Stepwise edits to a nanobody against a PqqD family protein

The target is a PqqD family protein from Alphaproteobacteria, and the sequence used here may be only one domain of it. PqqD proteins are best known as small carriers of the precursor peptide in the biosynthesis of the cofactor pyrroloquinoline quinone. The binder is a nanobody, a single antibody domain of 120 residues. Every structure and every binding effect described below is computed; none has been measured at the bench. Residues are numbered sequentially along each chain as shown, so the nanobody numbers do not follow an antibody scheme.

Target sequence: MPNAPISESSTSSRNPALIATEVDGEVVMMHLDLGRYFGLDSIATDIWKRLETPMTFAALIDGLQADYEAERAVIAADVARLLAEMADKGLVALG

Starting nanobody sequence: QVQLQESGGGLVQPGGSLRLSCTASESLFRVVSRGWYRQISGKERELVARIIIAENKTDYSDSVKGRFTITRDNTKNTVYLQMNSLKRGDTAVYYCNALVKKLSIYEEIWGQGTQVTVSS

This is the structural model for those sequences.
């Protein structure tokens, strides 16, 4: 399925089928069902940590905007692309 | 799904040589590194040799420096491990590995392994 645009009210949540841990500040994970191994750099790790509970896209972007020096529209575009890729890899679910 | 296929393992006497090959089933994109790891019986899997693609830089574990050489033929999607002056302590299952990155997400791809046995 090609990645669809993510609306402000879309909810993102972690896939519970992953085993994840943190090594030197970055998340590493194994997808139990697929037997595949993934890692997240610092940006994806930050997003993953914020998704400890499901969040709307708007809330996620608001939180990131408070911590990063960038226009909201730039953050939203970059995060939407990253969330779509994380969903494609089976790391998150998009609602 | 990209697969990595090892070949070239086998039985060899101390002091001998082997050349391992690892071929990807299709072209890999956004490759960070290609490498070889090994698992000596009863021990954790350890790095043997690695090429960091962007820098064309090679890393070797101390135990193999000067004896093993990793090389890459991008036109064949293949990396090689030339193993010279083999010792009984090099006996292990050798796994090839590729690390790819898209956006902020890494994925490790592993081969199934090939046995190298150094014995007289």
């Amino acid at each position: 399925m090609p990645n669809a645009p993510i609306s402000e009210s879309s909810t993102s949540s972690r896939n519970p089928a992953l085993i994840a841990t943190e090594v030197d500040g970055e998340v590493v994970m194994m997808h139990l069902d697929l037997g595949r191994y993934f890692g997240l750099d610092s940006i994806a790790t930050d997003i993953w940590k914020r998704l400890e509970t499901p969040m709307t896209f708007a809330a996620l972007i608001d939180g990131l905007q408070a911590d990063y020096e960038a226009e909201r529209a730039v953050i939203a575009a970059d995060v939407a692309r990253l969330l779509a890729e994380m969903a494609d890899k089976g790391l998150v679910a998009l609602g | 799904q990209v697969q990595l296929q090892e070949s070239g393992g086998g039985l060899v006497q101390p002091g001998g040589s082997l050349r391992l090959s690892c071929t990807a089933s299709e072209s890999l994109f956004r490759v960070v590194s290609r490498g070889w790891y090994r698992q000596i019986s009863g021990k954790e899997r350890e790095l043997v040799a690695r090429i960091i693609i962007a820098e064309n830089k090679t890393d070797y574990s101390d135990s193999v420096k000067g004896r093993f050489t990793i090389t890459r033929d991008n036109t064949k999607n293949t990396v090689y491990l030339q193993m010279n002056s083999l010792k009984r302590g090099d006996t292990a299952v050798y796994y090839c590995n590729a690390l790819v990155k898209k956006l902020s997400i890494y994925e490790e791809i592993w081969g199934q392994g090939t046995q190298v046995t150094v014995s007289s």

The site on the target combines a strand (R36 to L40), the loop residue D41 and the helical residues I43, A44, R81, L82, E85, M86 and K89, with L91 close by. It is a mixed surface. L40, L82, M86 and L91 offer a greasy patch, D41 and E85 carry negative charge, and R36, R81 and K89 carry positive charge.

The starting nanobody meets this site almost entirely through its third loop, CDR3. Binder K101 and K102 form salt bridges with target D41 and E85. L103 lies over R81, L82 and E85, and S104 hydrogen-bonds to D41, partly through its backbone. I105 sits among L40, L82, E85, M86 and L91. Y106 and E108 make backbone hydrogen bonds to G39 and Y37, while E107 pairs with R36 and rests on F38. W110, in the framework, lies against Y37.

The first mutant carries K101Y and K102H, two neighbouring edits in CDR3. With K101Y and K102H, this binder is predicted to grip the target about the same as the start, which therefore remains the working design. Both lysines lose their salt bridges, but each replacement keeps a hydrogen bond to the same acid: Y101 to D41 and H102 to E85. L103 gives up its contact with L82. The polar replacements probably make up for much of the lost charge pairing.

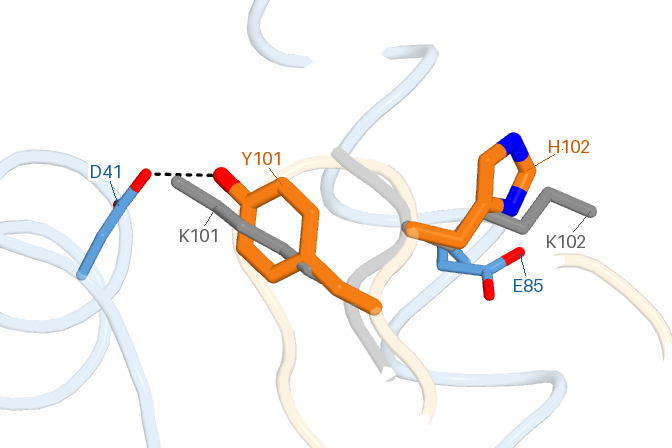
Close-up of K101Y and K102H, with the old side chains in gray, the new ones in orange and target residues D41 and E85 in blue. Each close-up shows one of several predicted models, with close polar atoms joined by dashes; the description keeps to bonds found in a majority of the models.

The next mutant returns to the starting sequence and combines K101Y with E108L. With these edits, binding improves in the prediction, and both are carried into the working design. Y101 again exchanges the salt bridge with D41 for a hydrogen bond and also rests against that residue. L108 keeps the backbone hydrogen bond to Y37 that E108 made, and L103 again loses L82. E108 had no side-chain partner on the target, so replacing its charge with a greasy group may cost little. The contacts do not show which edit brings the gain.

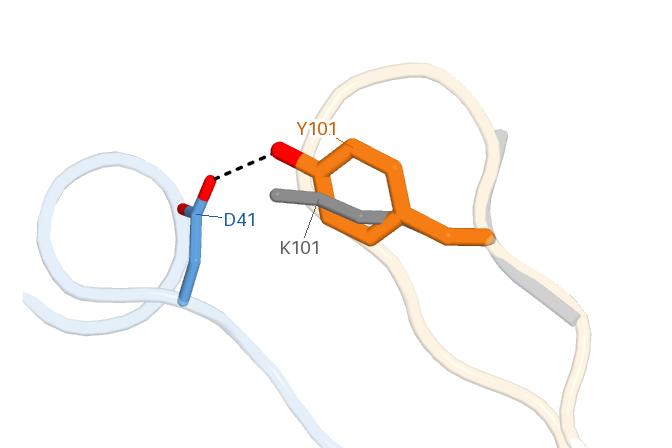
Close-up of K101Y beside target residue D41.

The mutant I105Y with Y106P changes two adjacent residues at the centre of the loop. The I105Y, Y106P variant binds the target far worse, probably, and the working design stands. Before the edits, I105 fills a largely greasy spot between L40, L82, M86 and L91, also touching E85, while Y106 lies on G39 and bonds to it through its backbone. The model gives no dependable placement for either new residue. Tyrosine is bulkier and more polar than isoleucine and may suit that spot poorly, but the double edit cannot separate this from the effect of proline.

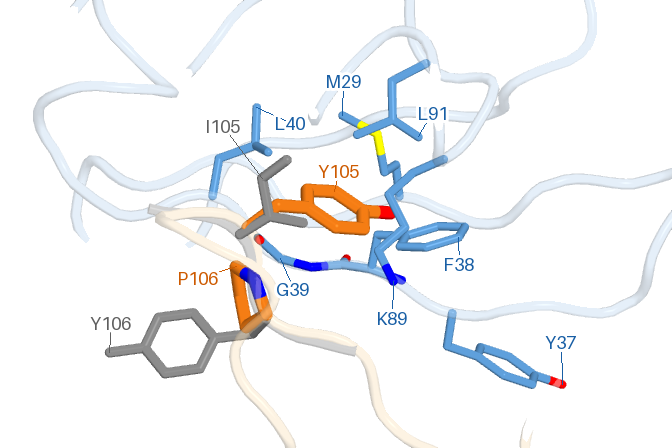
Close-up of I105Y and Y106P laid onto the earlier design's pose, near target residues G39, L40 and L91.

L103N and E107I come next, both in CDR3. Applied to this binder, the pair is predicted to be strongly detrimental to binding the target, so neither edit is kept. In the working design, L103 lies against R81 and E85, and E107 forms salt bridges with both R36 and K89 while resting on F38. The positions of N103 and I107 are too uncertain to read. Isoleucine has no charge to offer the two basic residues, which probably contributes to the loss, though L103N may share in it.

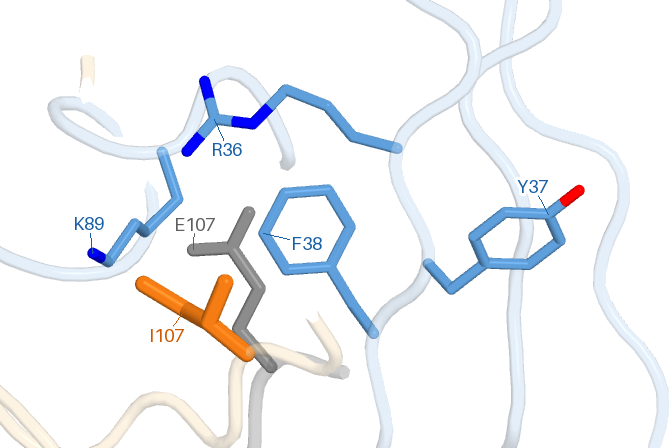
Close-up of E107I laid onto the earlier design's pose, near target residues R36, F38 and K89.

Y106E is a single edit in the middle of CDR3. Predicted affinity for the Y106E variant goes down by a large margin, and Y106 remains. The tyrosine rests on G39 and makes a backbone hydrogen bond to it; for the glutamate, the model offers no pose firm enough to interpret. Since this edit stands alone, the loss belongs to it. A likely reason is that glutamate brings a negative charge close to the acidic D41.

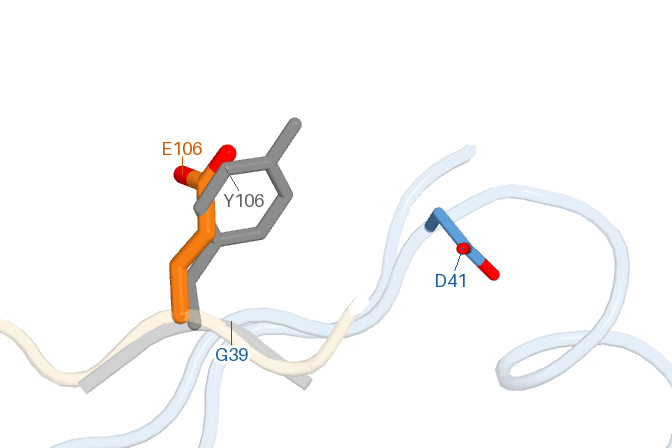
Close-up of Y106E near target residues G39 and D41.

The mutant with Y101R and E107Y alters one residue near each end of the contacting loop. Under these edits, interaction with the target is predicted to be heavily disfavoured, and the working design does not change. Y101 had hydrogen-bonded to D41 and rested on it, while E107 had paired with R36 and K89. Neither replacement has a reliable modelled position. Arginine could in principle pair with D41, so the more likely source of trouble is the loss of the negative charge at 107, although the edits are not tested apart.

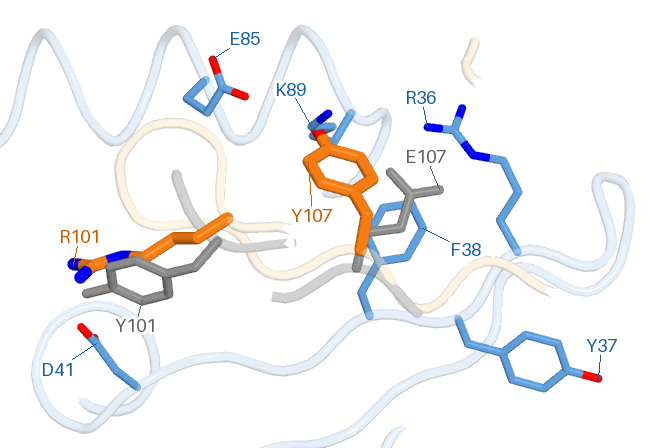
Close-up of Y101R and E107Y laid onto the earlier design's pose, near target residues R36, D41 and K89.

S104K is now joined with E107Y. With S104K and E107Y, this binder is predicted to grip the target far worse, and both edits are dropped. S104 is a small residue with a dense set of contacts: hydrogen bonds to D41 from its backbone and side chain, and packing against A44 and L82. E107 again gives up its partners R36 and K89. The variant's own contacts cannot be read with confidence. Lysine is much larger than serine and may not fit so close to the target, but the edit at 107 could account for much of the damage.

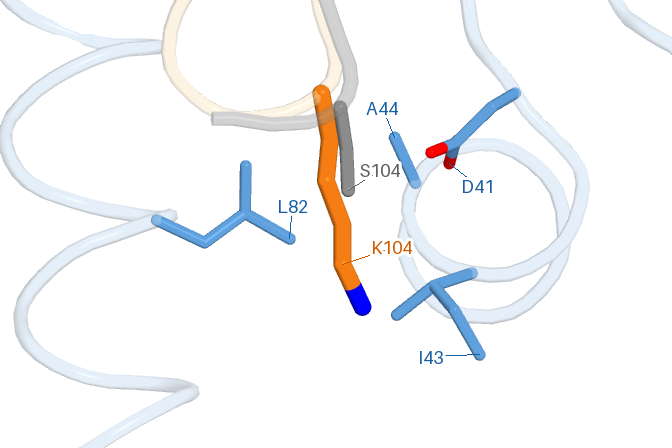
Close-up of S104K laid onto the earlier design's pose, near target residues D41, A44 and L82.

Y101L and L103F change two residues on the same side of the loop. With these edits, binding weakens in the prediction, though by less than in the preceding mutants, and the working design is retained. L101 makes no lasting contact with the target, whereas Y101 had both bonded to D41 and rested on it. F103 keeps the contacts of L103 with R81 and E85, and S104 loses its touch on A44. Leucine cannot form a side-chain hydrogen bond with D41, which may explain the decline, although a contribution from L103F is not excluded.

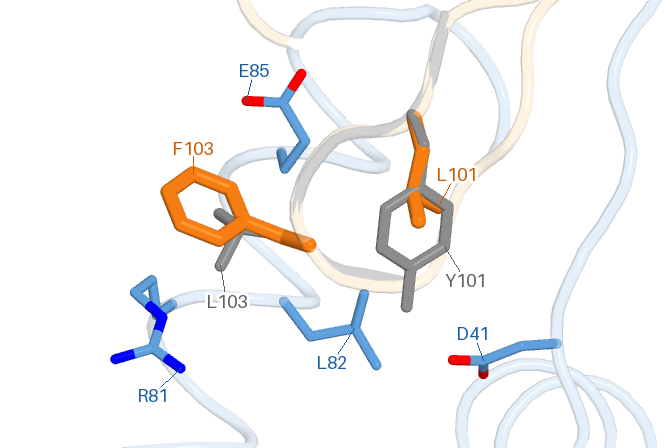
Close-up of Y101L and L103F near target residues D41, R81 and E85.

L103M tests position 103 alone. The L103M variant binds the target about equally, probably, and the working design keeps its leucine. M103 rests on R81 and E85, just as L103 does. Both side chains are greasy and similar in size, so the exchange plausibly leaves this part of the interface undisturbed.

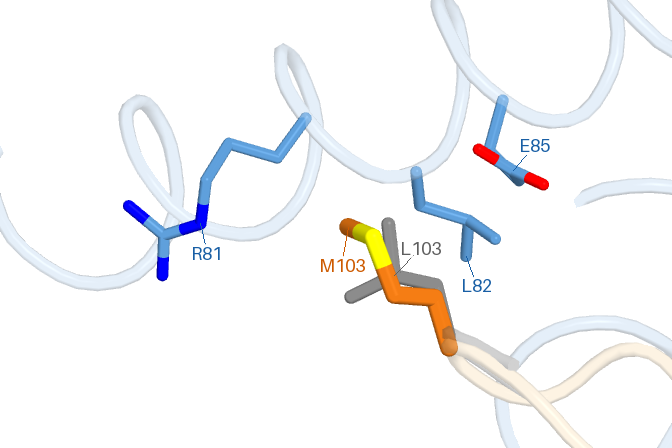
Close-up of L103M near target residues R81, L82 and E85.

L103I is next paired with Y106R. Applied to this binder, the two edits are predicted to be severely detrimental to binding the target, and neither is adopted. L103 had lain on R81 and E85, and Y106 on G39, with its backbone hydrogen bond. No new contacts can be assigned with confidence to I103 or R106. Replacing an aromatic ring with a long, charged chain at 106 is the more drastic change and may be the main cause, but the pair leaves this open.

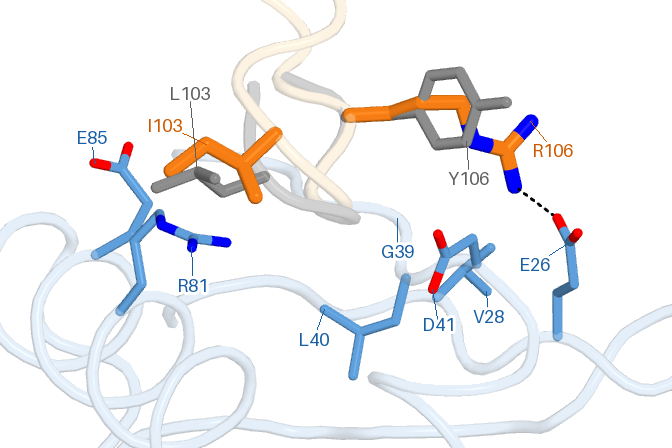
Close-up of L103I and Y106R near target residues G39, D41, R81 and E85.

The following mutant keeps L103I but places phenylalanine at 106, giving L103I with Y106F. Predicted affinity for this variant goes down, by a plain rather than a large amount, so the working design carries on as it was. I103 rests on L82 and E85 instead of R81 and E85. F106 retains both the contact with G39 and the backbone hydrogen bond to it. Phenylalanine preserves the aromatic ring but lacks tyrosine's polar hydroxyl, which may matter; the shifted contact of I103 is an equally open explanation.

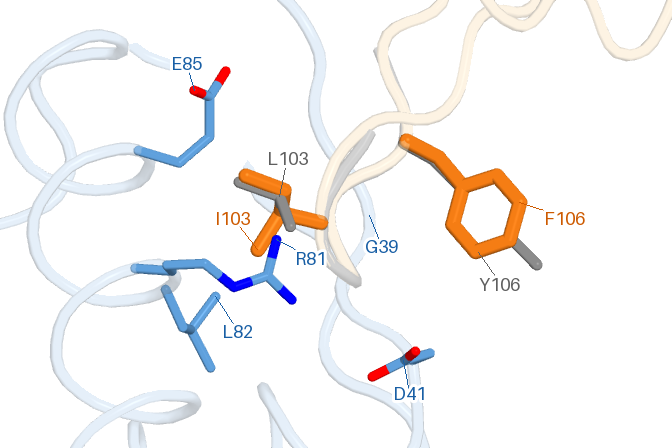
Close-up of L103I and Y106F near target residues G39, D41, R81 and L82.

Y101D and Y106L replace both tyrosines of the loop. Under these edits, interaction with the target is predicted to be strongly disfavoured, and both tyrosines stay. Y101 had served D41 with a hydrogen bond and a packing contact, and Y106 had covered G39. The model does not settle on a trustworthy position for D101 or L106. Aspartate sets a negative charge near the negative D41, so repulsion is a reasonable suspicion, while the loss of the ring at 106 may add to it.

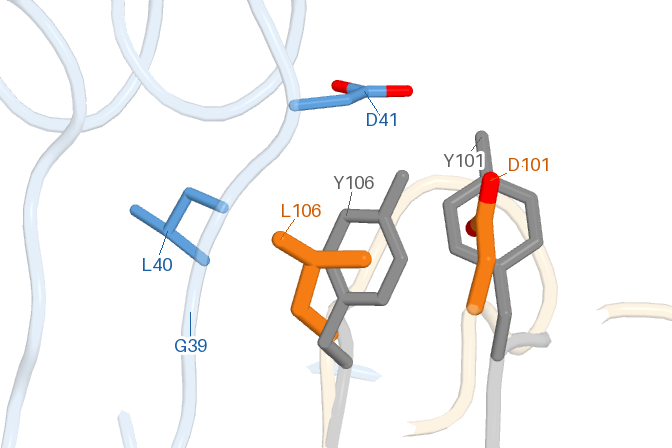
Close-up of Y101D and Y106L near target residues G39, L40 and D41.

L103K and I105V alter two greasy positions together. With L103K and I105V, this binder is predicted to grip the target much worse, and neither edit is kept. L103 had rested on R81 and E85, and I105 had reached L40, L82, E85, M86 and L91. The model leaves the contacts of both new residues unresolved. Valine is still greasy but smaller than isoleucine, so it may fill the space less well; lysine at 103 is also a marked change, and the two effects cannot be divided.

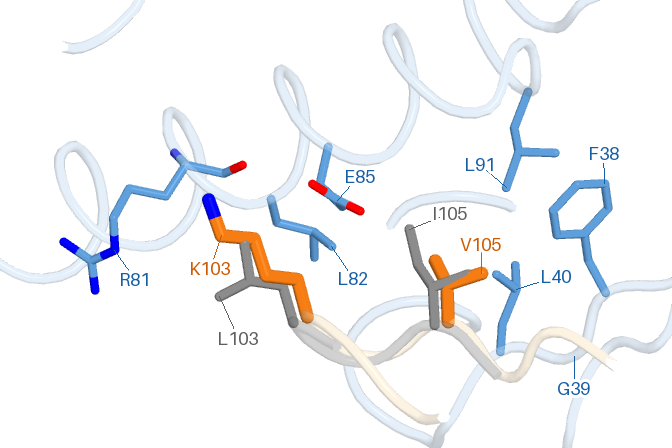
Close-up of L103K and I105V laid onto the earlier design's pose, near target residues L40, R81, E85 and L91.

S104N and I105Y again change neighbours in the loop. With these edits, binding weakens greatly in the prediction, and the working design holds its place. S104 had bonded to D41 and lain against A44 and L82, while I105 had occupied the greasy patch. The new side chains cannot be placed securely. Both replacements are larger than the residues they displace, which suggests crowding, but it is not clear at which position.

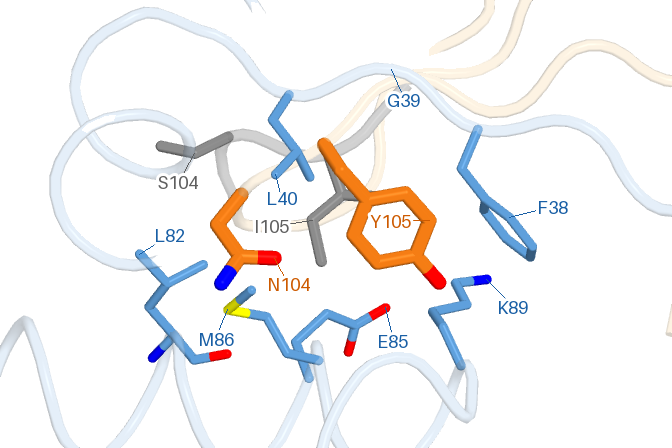
Close-up of S104N and I105Y laid onto the earlier design's pose, near target residues L40, L82, E85 and M86.

K102N is combined with Y106L. The K102N, Y106L variant binds the target far worse, probably, so K102 and Y106 both remain. K102 had formed a salt bridge with E85, and Y106 had rested on G39 with its backbone hydrogen bond. Neither N102 nor L106 has contacts that can be trusted. Asparagine is polar but uncharged and cannot replace the salt bridge; leucine removes the aromatic ring at 106, and either change may be responsible.

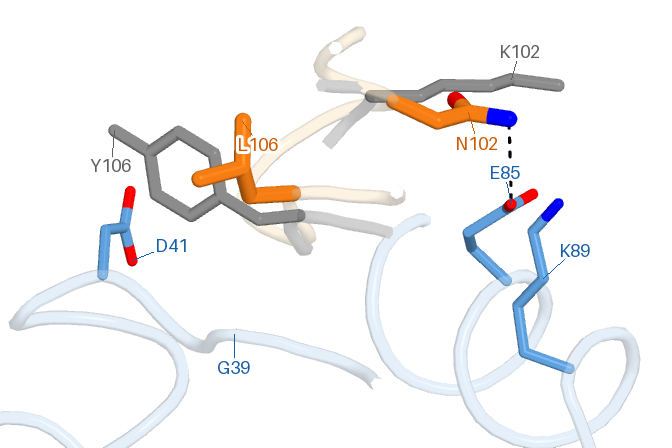
Close-up of K102N and Y106L near target residues G39, D41 and E85.

F29P lies in the first loop, CDR1, away from the residues that touch the target. Applied to this binder, F29P is predicted to be beneficial for binding the target, and it joins K101Y and E108L in the working design. Neither F29 nor P29 makes a lasting contact with the target. The contacts therefore do not explain the gain. Proline is more rigid than phenylalanine and might influence the shape of the loop, but nothing at the interface confirms this.

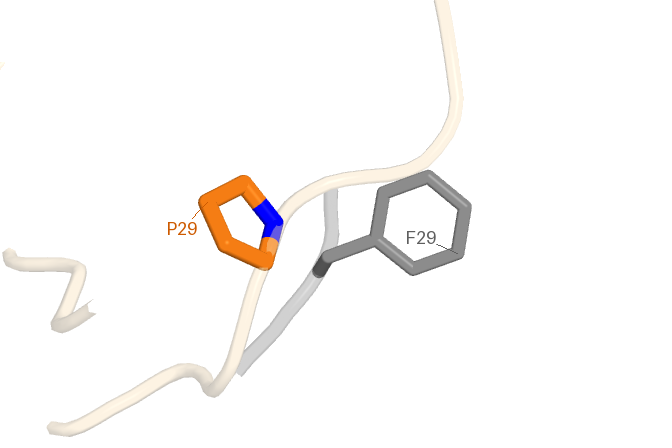
Close-up of F29P, with no target residue close enough to be drawn.

E107T returns to the acidic position in CDR3, this time as a single edit. Predicted affinity for the E107T variant goes down sharply, and E107 is retained. In the current working design, E107 forms a salt bridge with R36 and rests on F38; the pairing with K89 seen earlier is no longer present. T107 has no modelled placement clear enough to describe. Threonine is polar but carries no charge, so the loss of the pairing with R36 is the likely reason.

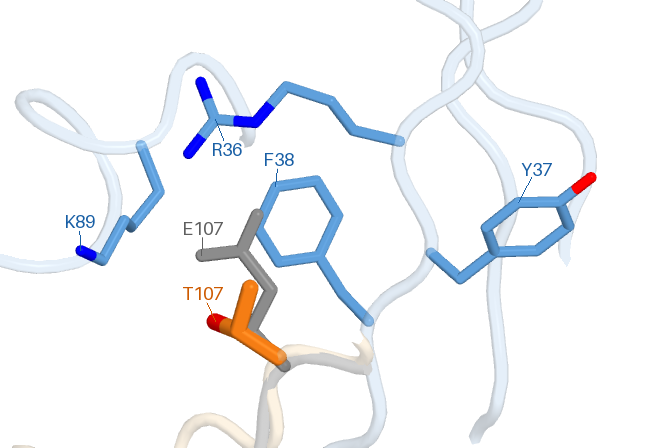
Close-up of E107T laid onto the earlier design's pose, near target residues R36, F38 and K89.

The best design overall is thus the starting nanobody with F29P, K101Y and E108L. It is predicted to bind far better than the start, and its modelled interface deserves moderate confidence.

Final nanobody sequence: QVQLQESGGGLVQPGGSLRLSCTASESLPRVVSRGWYRQISGKERELVARIIIAENKTDYSDSVKGRFTITRDNTKNTVYLQMNSLKRGDTAVYYCNALVYKLSIYELIWGQGTQVTVSS

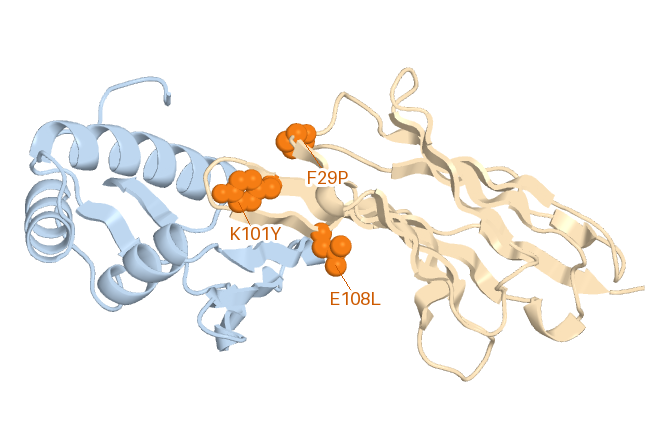
The whole final complex, with the target in pale blue, the binder in pale orange and the side chains that differ from the start as orange spheres.

In this final model, CDR3 still carries the interface, from Y101 to L108, with W110 against target Y37 and Q1 against target R36. For this target, the predictions favor a negative charge at 107 to meet R36: threonine alone is costly there, and isoleucine and tyrosine fail in combinations. They also favor tyrosine at 106, over G39 and near D41. Glutamate alone is costly at that position, and no pair that replaces the tyrosine does well, even when phenylalanine keeps the ring and the backbone bond.

At 105, the predictions favor isoleucine for the greasy patch of L40, L82, M86 and L91, and at 104 a small serine beside D41. Larger residues at 104, and tyrosine or valine at 105, appear only in losing pairs, so these preferences are less certain. At 103, a greasy side chain suits the surface near R81 and E85: methionine matches leucine, while asparagine and lysine occur only in mutants that lose heavily.

At 101, a side chain able to hydrogen-bond to D41 looks useful. Tyrosine is present in the improved design, but its own share is not isolated, and leucine, aspartate and arginine all occur in weaker pairs. At 102, lysine pairs with E85; histidine is tolerated alongside K101Y, whereas asparagine is tested only with a damaging partner. Leucine at 108 is compatible with the backbone bond to Y37, and proline at 29 helps for reasons the contacts do not reveal. The clearest things to avoid are removing the charge at 107 and placing an acid at 106.